Redesigning a Minibinder Against Glutaredoxin, One Step at a Time

The target was a bacterial glutaredoxin, with this sequence: MREVLIYTKVPCPYCTRAKALFNKKNVPFKEIDITDNPEAMREMVERSGRRTVPQIFIDGKSIGGCDDLYALYESGELEL
The parent at the outset was a 76-residue minibinder: SSEGMSEEEVIRAFEELAREGDPEELEEFKEIFALFMKQLGYDPNNREDWRRVRRRYREFYIADMRFLVEEYLRRR

A model of the two together, with the target as the first chain:
């Protein structure tokens, strides 16, 4: 069972696109909305090293953002 | 190299993709952007709401087009 966590904000089209992939593949995910939430933002930066959304974690490992997710999925390196 | 396409190049490439590419990818693009519109409180079945979002959130619409165009070109 894959554990997926995605940090997002509103508005964010890349966040929407990343979630769309997980929904298309019927992969459940937890979402942490960092909009107006500095504690969540700090947690994201500490875990990912980045200040941008989305930030995606699968089984505790940082995958990166939307571009990184789609690249891994399209290459076959990430099975969903 | 990190050459980015200008806004005009993105639009032209997107129009080419819409004409010559996989129609399913264009439909998926529209469906995903519609989800973004809903998150903002707009109705994607309303033509006026599409016009409002494309105008007010033009940067995001161009960014989403760029994502699709770049994914398409990378696979060719």
């Amino acid at each position: 069972m894959r554990e997926v966590l995605i940090y997002t904000k509103v508005p964010c089209p890349y966040c929407t696109r990343a979630k769309a992939l997980f929904n298309k593949k019927n992969v459940p995910f937890k979402e942490i909305d960092i909009t107006d939430n500095p504690e969540a933002m700090r947690e994201m930066v500490e875990r990912s090293g980045r200040r941008t959304v989305p930030q995606i974690f699968i089984d505790g490992k940082s995958i990166g953002g939307c571009d990184d997710l789609y690249a891994l999925y399209e290459s076959g390196e990430l099975e969903l | 190299s990190s050459e980015g396409m200008s806004e005009e190049e993105v639009i032209r490439a997107f129009e080419e993709l819409a004409r010559e590419g996989d129609p399913e990818e264009l439909e998926e693009f529209k469906e995903i952007f519609a989800l973004f519109m809903k998150q903002l409180g707009y109705d994607p079945n309303n033509r006026e709401d599409w016009r409002r979002v494309r105008r007010r959130y033009r940067e995001f619409y161009i960014a989403d087009m760029r994502f699709l165009v770049e994914e398409y070109l990378r696979r060719r």
Every structure and every binding outcome here was computed, the outcomes being estimates from predicted interfaces, and nothing has been measured in the laboratory.

1. The talk starts on helix 2 of the binder, with E28D. In the parent, Glu28 formed a salt bridge with the target's Lys24. Aspartate keeps the negative charge but is one carbon shorter. The variant ranked worse, and the parent stayed. Its predicted complex was too uncertain to read contacts from, so the reason is a guess: the shorter side chain may not have reached the lysine as well.

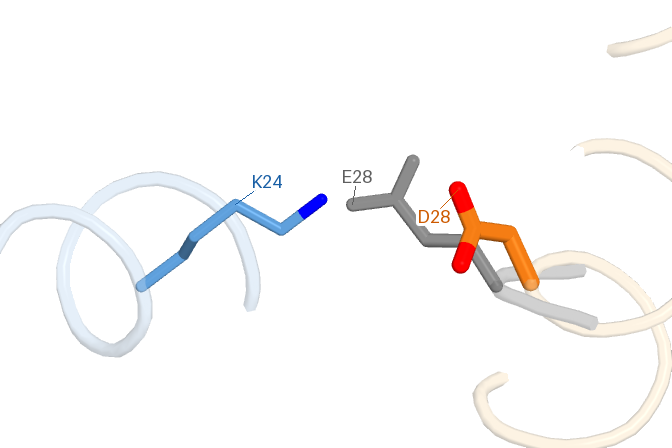
Close-up of E28D, with the old side chain in gray, the new one in orange and the target's Lys24 in blue. Only one of the repeated predictions is pictured each time, with dashes for its possible hydrogen bonds; the description keeps to bonds found in a majority of the models.

2. The next step moved to helix 4 and paired F60H/F67M. The binder's Phe60 packed against the target's Pro11 and Pro13, while its Phe67 covered Tyr14, Arg17, Cys66, Asp67 and Tyr70. Together the substitutions were predicted to be damaging, and the parent was kept. No reliable pose came back. Both changes gave up a large hydrophobic ring, which may have cost packing, but the pair cannot say which one mattered.

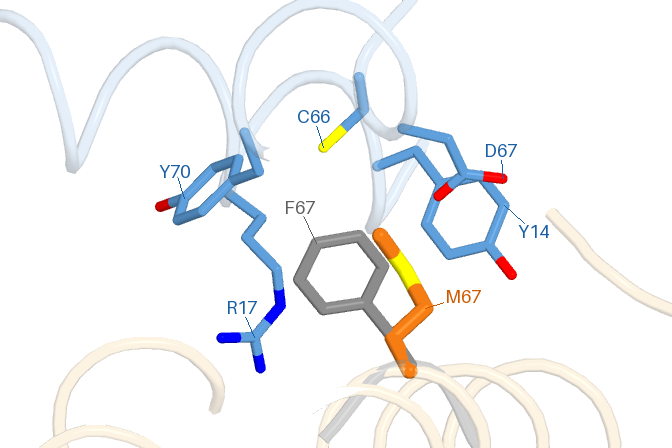
Close-up of F67M, laid onto the earlier design's pose, with the target's Tyr14, Arg17, Cys66, Asp67 and Tyr70.

3. Position 67 came up again, this time alone, as F67P. The parent still had Phe67 there, in the middle of helix 4, with the same broad set of target neighbors. Computed binding went down, so the parent did not change. The model gave no trustworthy arrangement at the interface. Proline fits poorly inside a helix, and that, along with the lost aromatic ring, probably explains the result.

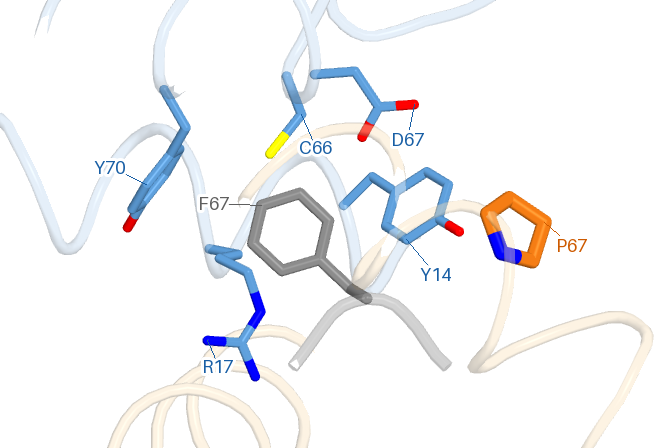
Close-up of F67P, laid onto the earlier design's pose, with the target's Tyr14, Arg17, Cys66, Asp67 and Tyr70.

4. Step four joined Q39E/R47P. On helix 2, the binder's Gln39 packed on the target's Val10; on helix 3, Arg47 had no steady contact with the target. This double variant ranked better and became the new parent. Glu39 now formed a salt bridge with the target's Lys19, and it both hydrogen-bonded to and packed on Thr16. Placing a negative charge near a lysine likely helped. Pro47 still had no steady target contact, but since the two changes arrived together, its share is unknown.

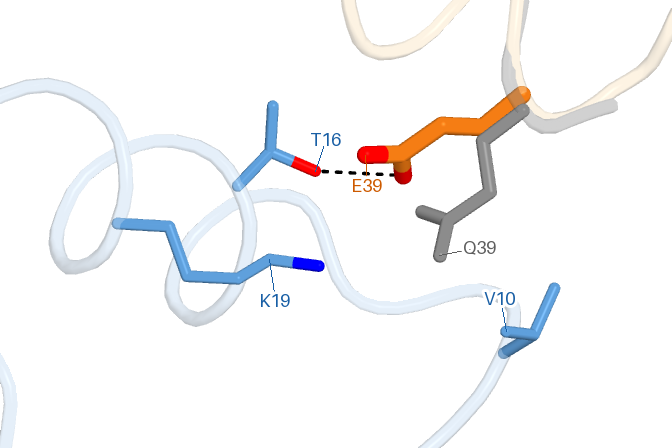
Close-up of Q39E, with the target's Val10, Thr16 and Lys19.

5. With Glu39 and Pro47 in place, the next substitution was A63Q on helix 4. The binder's Ala63 packed on the target's Tyr14 and hydrogen-bonded to it through its own backbone. The longer, polar glutamine was predicted to be tolerated: it ranked about level, and the parent was retained. Both contacts with Tyr14 remained. A backbone hydrogen bond does not depend directly on the side chain, which may be why so little changed.

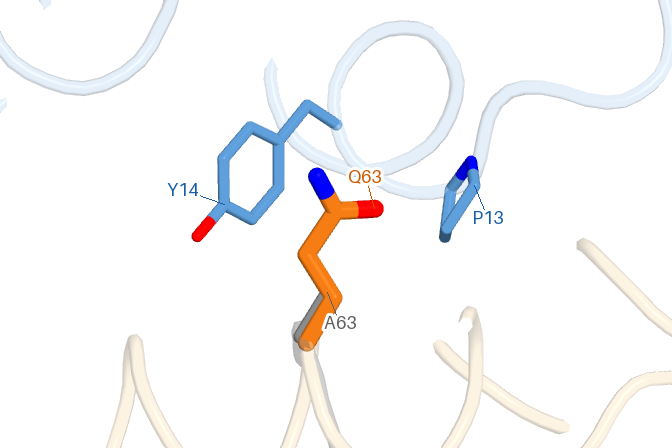
Close-up of A63Q, with the target's Pro13 and Tyr14.

6. Then the newly placed Glu39 was itself replaced, by E39T. This removed the charge that had paired with the target's Lys19, along with a side chain that touched Thr16. Computed binding hardly moved, and the parent kept its glutamate. Thr39 made only light contact with the target's Val10 and Thr16. The contacts alone would have suggested a loss, so they do not explain the near tie.

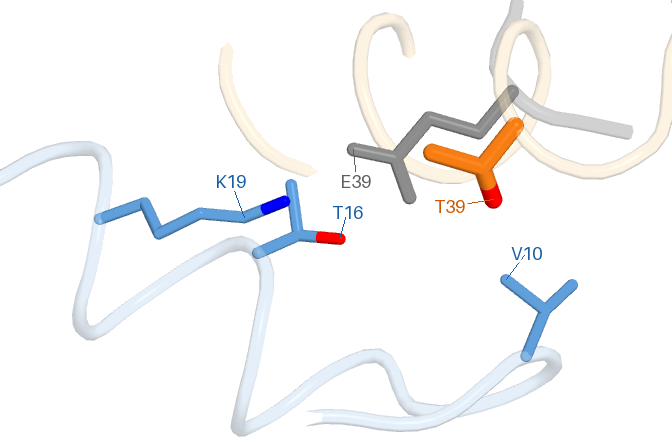
Close-up of E39T, with the target's Val10, Thr16 and Lys19.

7. Back on helix 4, the step was D64L, which exchanged a charged side chain for a greasy one. The parent's Asp64 made a salt bridge with the target's Arg17. The leucine variant was predicted to bind more tightly and was carried forward. Leu64 packed on the target's Pro13, and the binder's Ala63 joined it there, though Ala63 lost its backbone hydrogen bond to Tyr14. Nearby, Leu35 gained Thr16 and Leu40 gained Val10, while Ile32 let go of Thr16 and Phe36 of Cys12. A plausible reading is that hydrophobic contact with the proline was worth more here than the salt bridge.

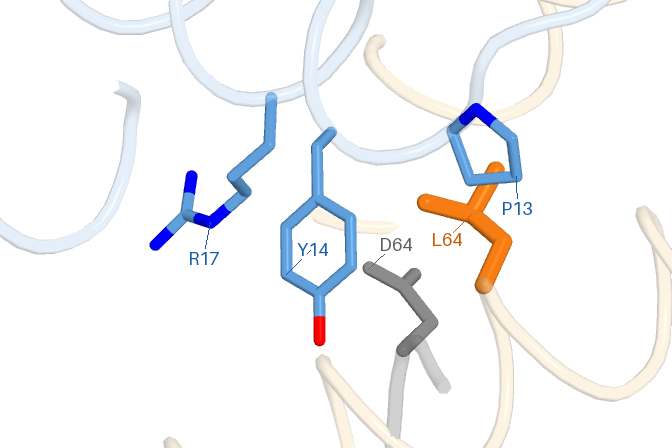
Close-up of D64L, with the target's Pro13, Tyr14 and Arg17.

8. With Leu64 now in the parent, two positions were trimmed at once: L35V/F60L. On helix 2, the binder's Leu35 packed on the target's Thr16; on helix 4, Phe60 packed on Pro11 and Pro13. The pair ranked far lower, and the parent stood. Its pose was too uncertain to compare contacts. Both new side chains are smaller, so lost packing is a reasonable suspicion, but the harm cannot be assigned to either one.

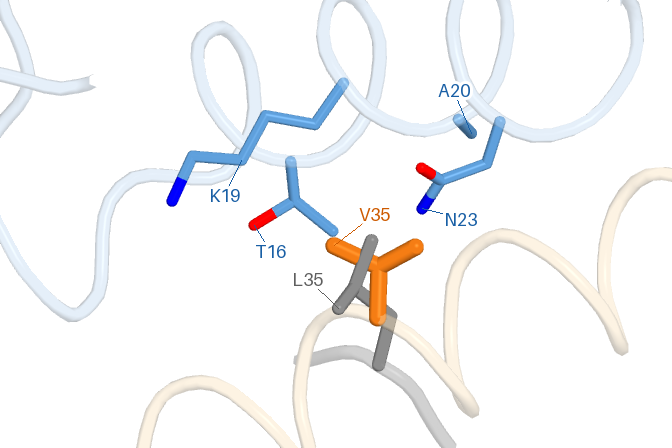
Close-up of L35V, with the target's Thr16, Lys19, Ala20 and Asn23.

9. Step nine returned to position 67 with F67M, now without any partner. In this parent, the binder's Phe67 packed on the target's Tyr14 and Arg17. Methionine was predicted to be advantageous, and the parent now carried it. Met67 kept both neighbors and added Pro13, and a nearby clash of like charges, the binder's Arg75 against the target's Lys24, disappeared. The flexible, hydrophobic side chain may simply have suited this mixed surface. The same substitution had been part of a losing pair earlier, but with F60H beside it and in a different parent.

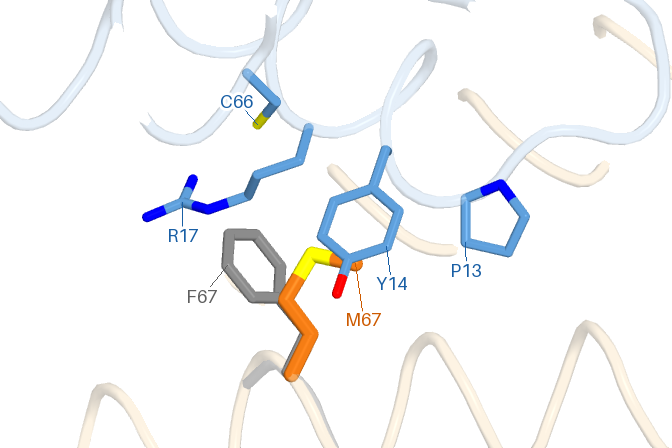
Close-up of F67M, with the target's Pro13, Tyr14, Arg17 and Cys66.

10. Next came F33M/A63Q. The binder's Phe33, on helix 2, had no steady contact with the target, and Ala63, on helix 4, only brushed Pro13. The double variant ranked about the same as the parent, which was kept. Met33 still made no steady contact. Gln63 now packed on Pro13, but the binder's Phe36 lost its packing on Thr16. That gain and loss may have roughly offset each other.

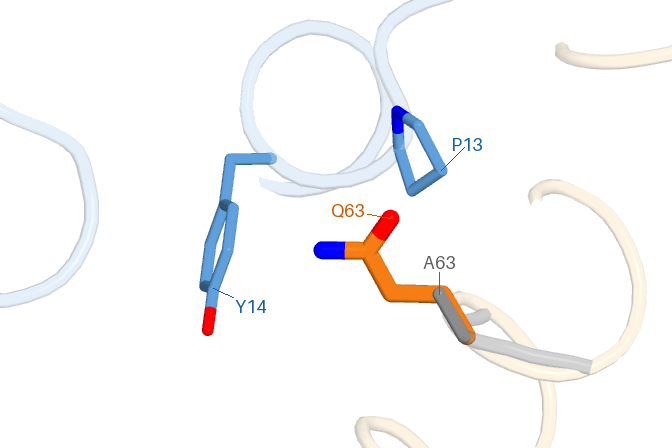
Close-up of A63Q, with the target's Pro13 and Tyr14.

11. F60W tested a bigger aromatic ring on helix 4, where the parent's Phe60 packed on the target's Pro11 and Pro13. The swap was predicted to be neutral, and phenylalanine stayed in the parent. Trp60 packed on the same two prolines. One flat aromatic had replaced another, which probably accounts for the small effect.

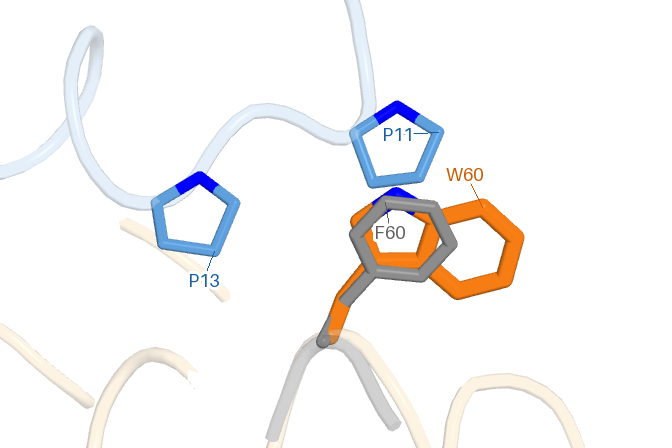
Close-up of F60W, with the target's Pro11 and Pro13.

12. Two helix 4 substitutions followed together, L64F/E71W. The binder's Leu64 packed on the target's Pro13. Glu71 made a salt bridge with Arg17, although it also sat near the like-charged Glu74 of the target. This pair was predicted to bind much more weakly, and the parent remained. Phe64 reached both Pro13 and Thr16, Trp71 packed on Arg17 and Tyr70, and the binder's Ile32 gained Thr16. Against that, the binder's Leu40 and Tyr57 both lost Pro11, and the salt bridge was gone. Those losses probably outweighed the gains, but the pair leaves the blame shared.

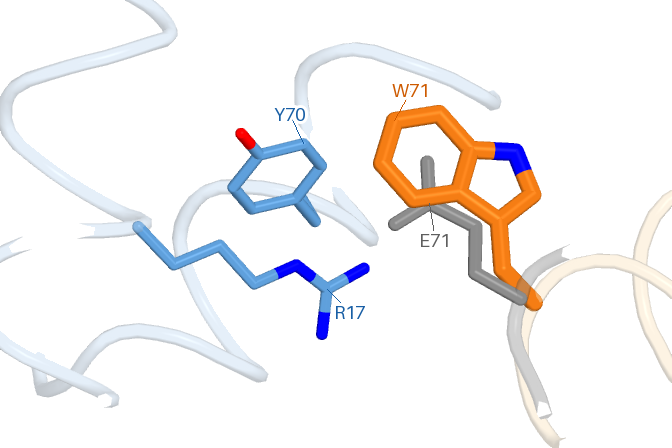
Close-up of E71W, with the target's Arg17 and Tyr70.

13. On helix 2, L40Q put a polar side chain where the parent's Leu40 packed on the target's Val10 and Pro11. Computed binding went down sharply, and the parent was unchanged. Gln40 had only slight contact with Val10, and the whole pose shifted. The binder's Glu28 lost its salt bridge with Lys24, Ile32 moved from Ala20 to Thr16, and Phe36 lost Thr16 while Phe60 gained it. A polar group is a poor match for the hydrophobic valine and proline, which likely began the trouble.

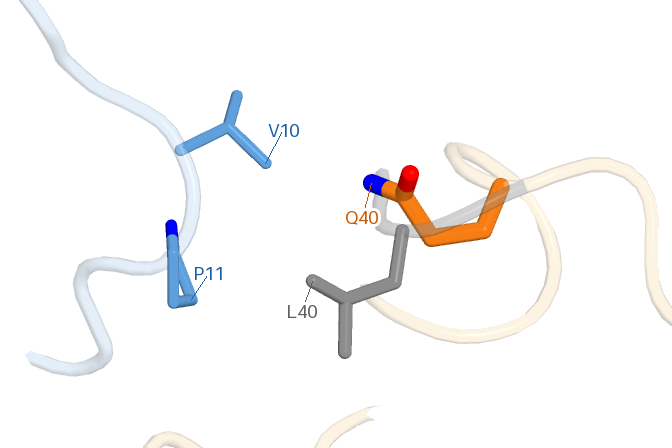
Close-up of L40Q, with the target's Val10 and Pro11.

14. L17V/F60H combined a quiet position with a busy one. The binder's Leu17, on helix 1, had no steady target contact; Phe60, on helix 4, packed on the target's Pro11 and Pro13. Together they were predicted to be tolerated, with no clear change in rank, and the parent held. Val17 stayed clear of the target, and His60 packed on the same two prolines. Histidine is also aromatic, so it may have served as a fair stand-in for phenylalanine.

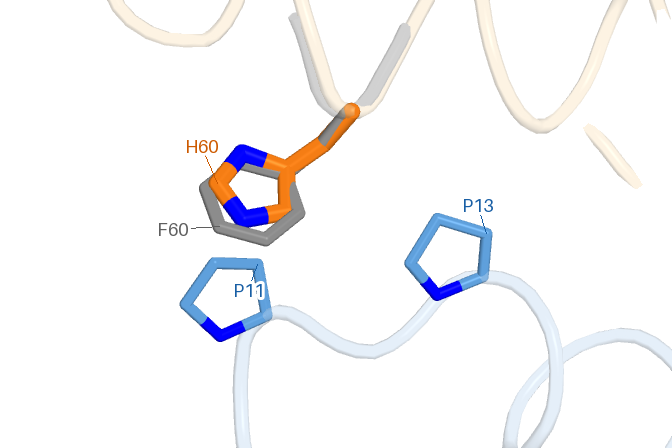
Close-up of F60H, with the target's Pro11 and Pro13.

15. Position 39 was then revisited with E39N. The parent's Glu39 formed a salt bridge with the target's Lys19 and both hydrogen-bonded to and packed on Thr16. Asparagine ranked far worse, and the glutamate was kept. Asn39 held only a hydrogen bond to Lys19. Losing the charge may have contributed, but threonine, also uncharged, had come out nearly level in an earlier parent, so charge cannot be the whole story.

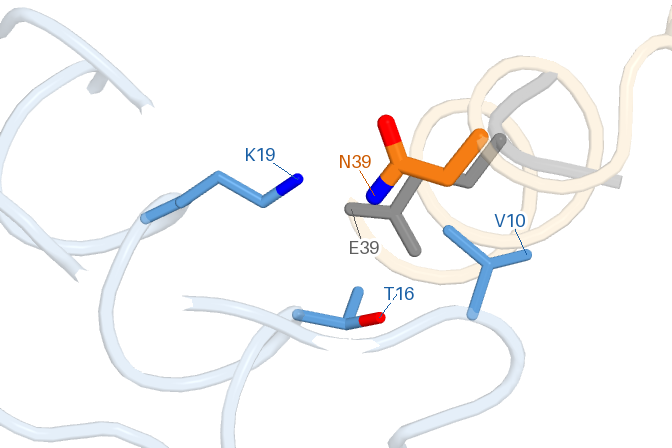
Close-up of E39N, with the target's Val10, Thr16 and Lys19.

16. L35I was as gentle as substitutions get, trading one hydrophobic side chain for its isomer. On helix 2, the parent's Leu35 packed on the target's Thr16 and Lys19. Even so, the variant ranked lower, and the parent went on unchanged. Ile35 kept Thr16 but exchanged Lys19 for Ala20. Size and greasiness were essentially the same, so the different branching of the side chain is the likeliest cause.

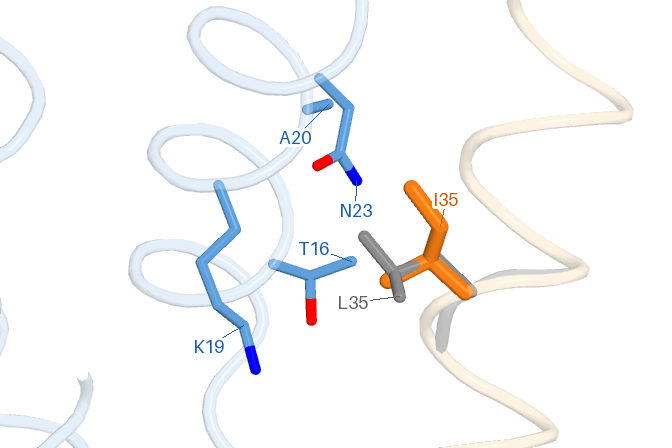
Close-up of L35I, with the target's Thr16, Lys19, Ala20 and Asn23.

17. E71K reversed a charge on helix 4. The parent's Glu71 paired with the target's Arg17, with the like-charged Glu74 nearby. Lysine was predicted to be severely damaging, and the parent kept its glutamate. The salt bridge vanished, and Lys71 sat close to the target's Lys24, positive against positive. Around it, the binder's Tyr57 and Phe60 lost Pro11, and Leu64 lost Pro13. Charge repulsion probably drove much of this.

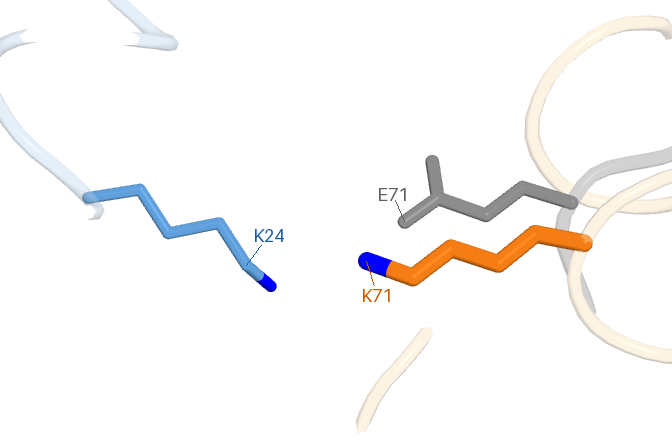
Close-up of E71K, with the old binder laid onto the new pose and the target's Lys24 shown.

18. M67V shortened the side chain that the parent carried at position 67, where Met67 packed on the target's Pro13, Tyr14 and Arg17. Valine ranked about even, and the parent was not replaced. Val67 kept Tyr14 and Arg17 but no longer packed on Pro13. Being smaller, it naturally reached less, yet it remained hydrophobic, which may have been enough.

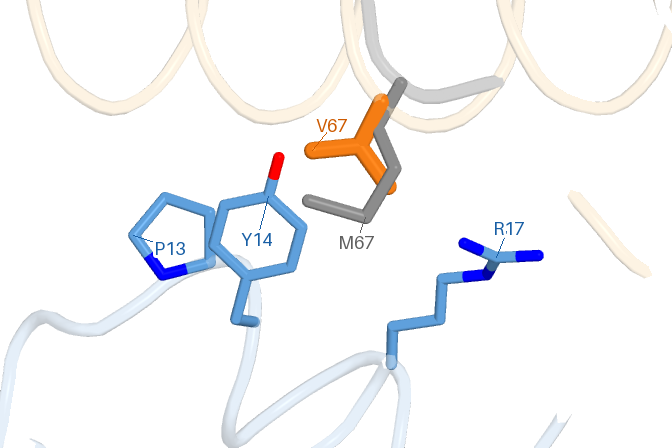
Close-up of M67V, with the target's Pro13, Tyr14 and Arg17.

19. L64F took one half of an earlier pair and tried it alone. The parent's Leu64, on helix 4, packed on the target's Pro13. Phenylalanine was predicted to bind more weakly, and leucine stayed. Phe64 packed on Pro13 and Thr16, and the binder's Ile32 gained Thr16, but the binder's Leu40 and Tyr57 both lost Pro11. The larger ring may have pushed its neighbors off that proline. Alone it ranked worse, whereas with E71W the drop was far larger, which suggests that the tryptophan added harm of its own.

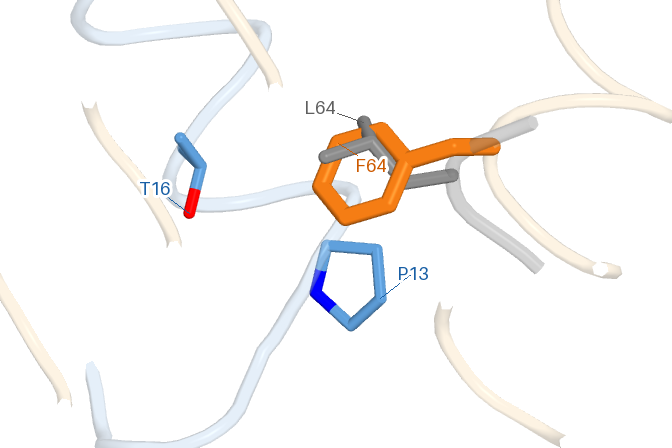
Close-up of L64F, with the target's Pro13 and Thr16.

The best design overall was therefore the parent set at step nine, which carries Q39E, R47P, D64L and F67M and ranked far better than the starting design: SSEGMSEEEVIRAFEELAREGDPEELEEFKEIFALFMKELGYDPNNPEDWRRVRRRYREFYIALMRMLVEEYLRRR

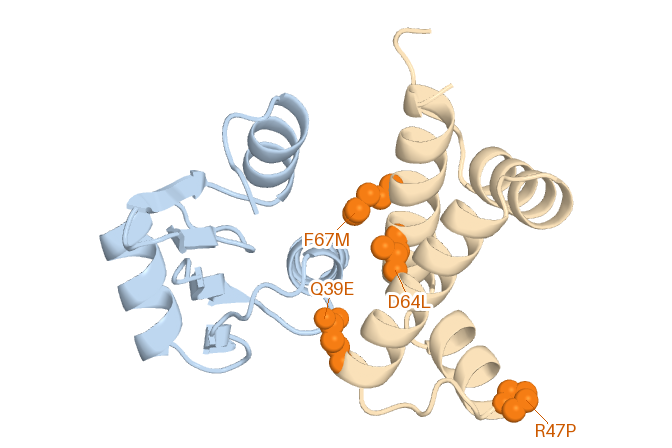
The whole final complex, with the target in pale blue, the binder in pale orange, and the side chains that differ from the start as orange spheres.

So what does this target want from a binder? The predictions favor two helices that combine a greasy center with well-placed negative charges. The center faces the target's Val10, Pro11 and Pro13. Position 40 favors leucine there, and polar glutamine was costly. Position 64 favors leucine over both aspartate and the bulkier phenylalanine. Position 60 looks comfortable with an aromatic: tryptophan ranked level, as did histidine alongside a second change, while leucine was tried only in a failing pair.

Position 35 favors leucine itself, since even isoleucine ranked worse. Position 67 favors a flexible or modest hydrophobic side chain, with methionine ahead of phenylalanine and valine about equal to methionine; proline is best avoided.

The charges answer the target's lysines and arginine. Glutamate is favored at position 28, facing Lys24, and at position 71, facing Arg17, where lysine was severely damaging. At position 39, facing Lys19 and Thr16, glutamate is the safest choice, though the level result for threonine leaves its exact value in doubt. Phe36, Ile32 and Tyr57 also touch the target but were never varied, so their importance remains open.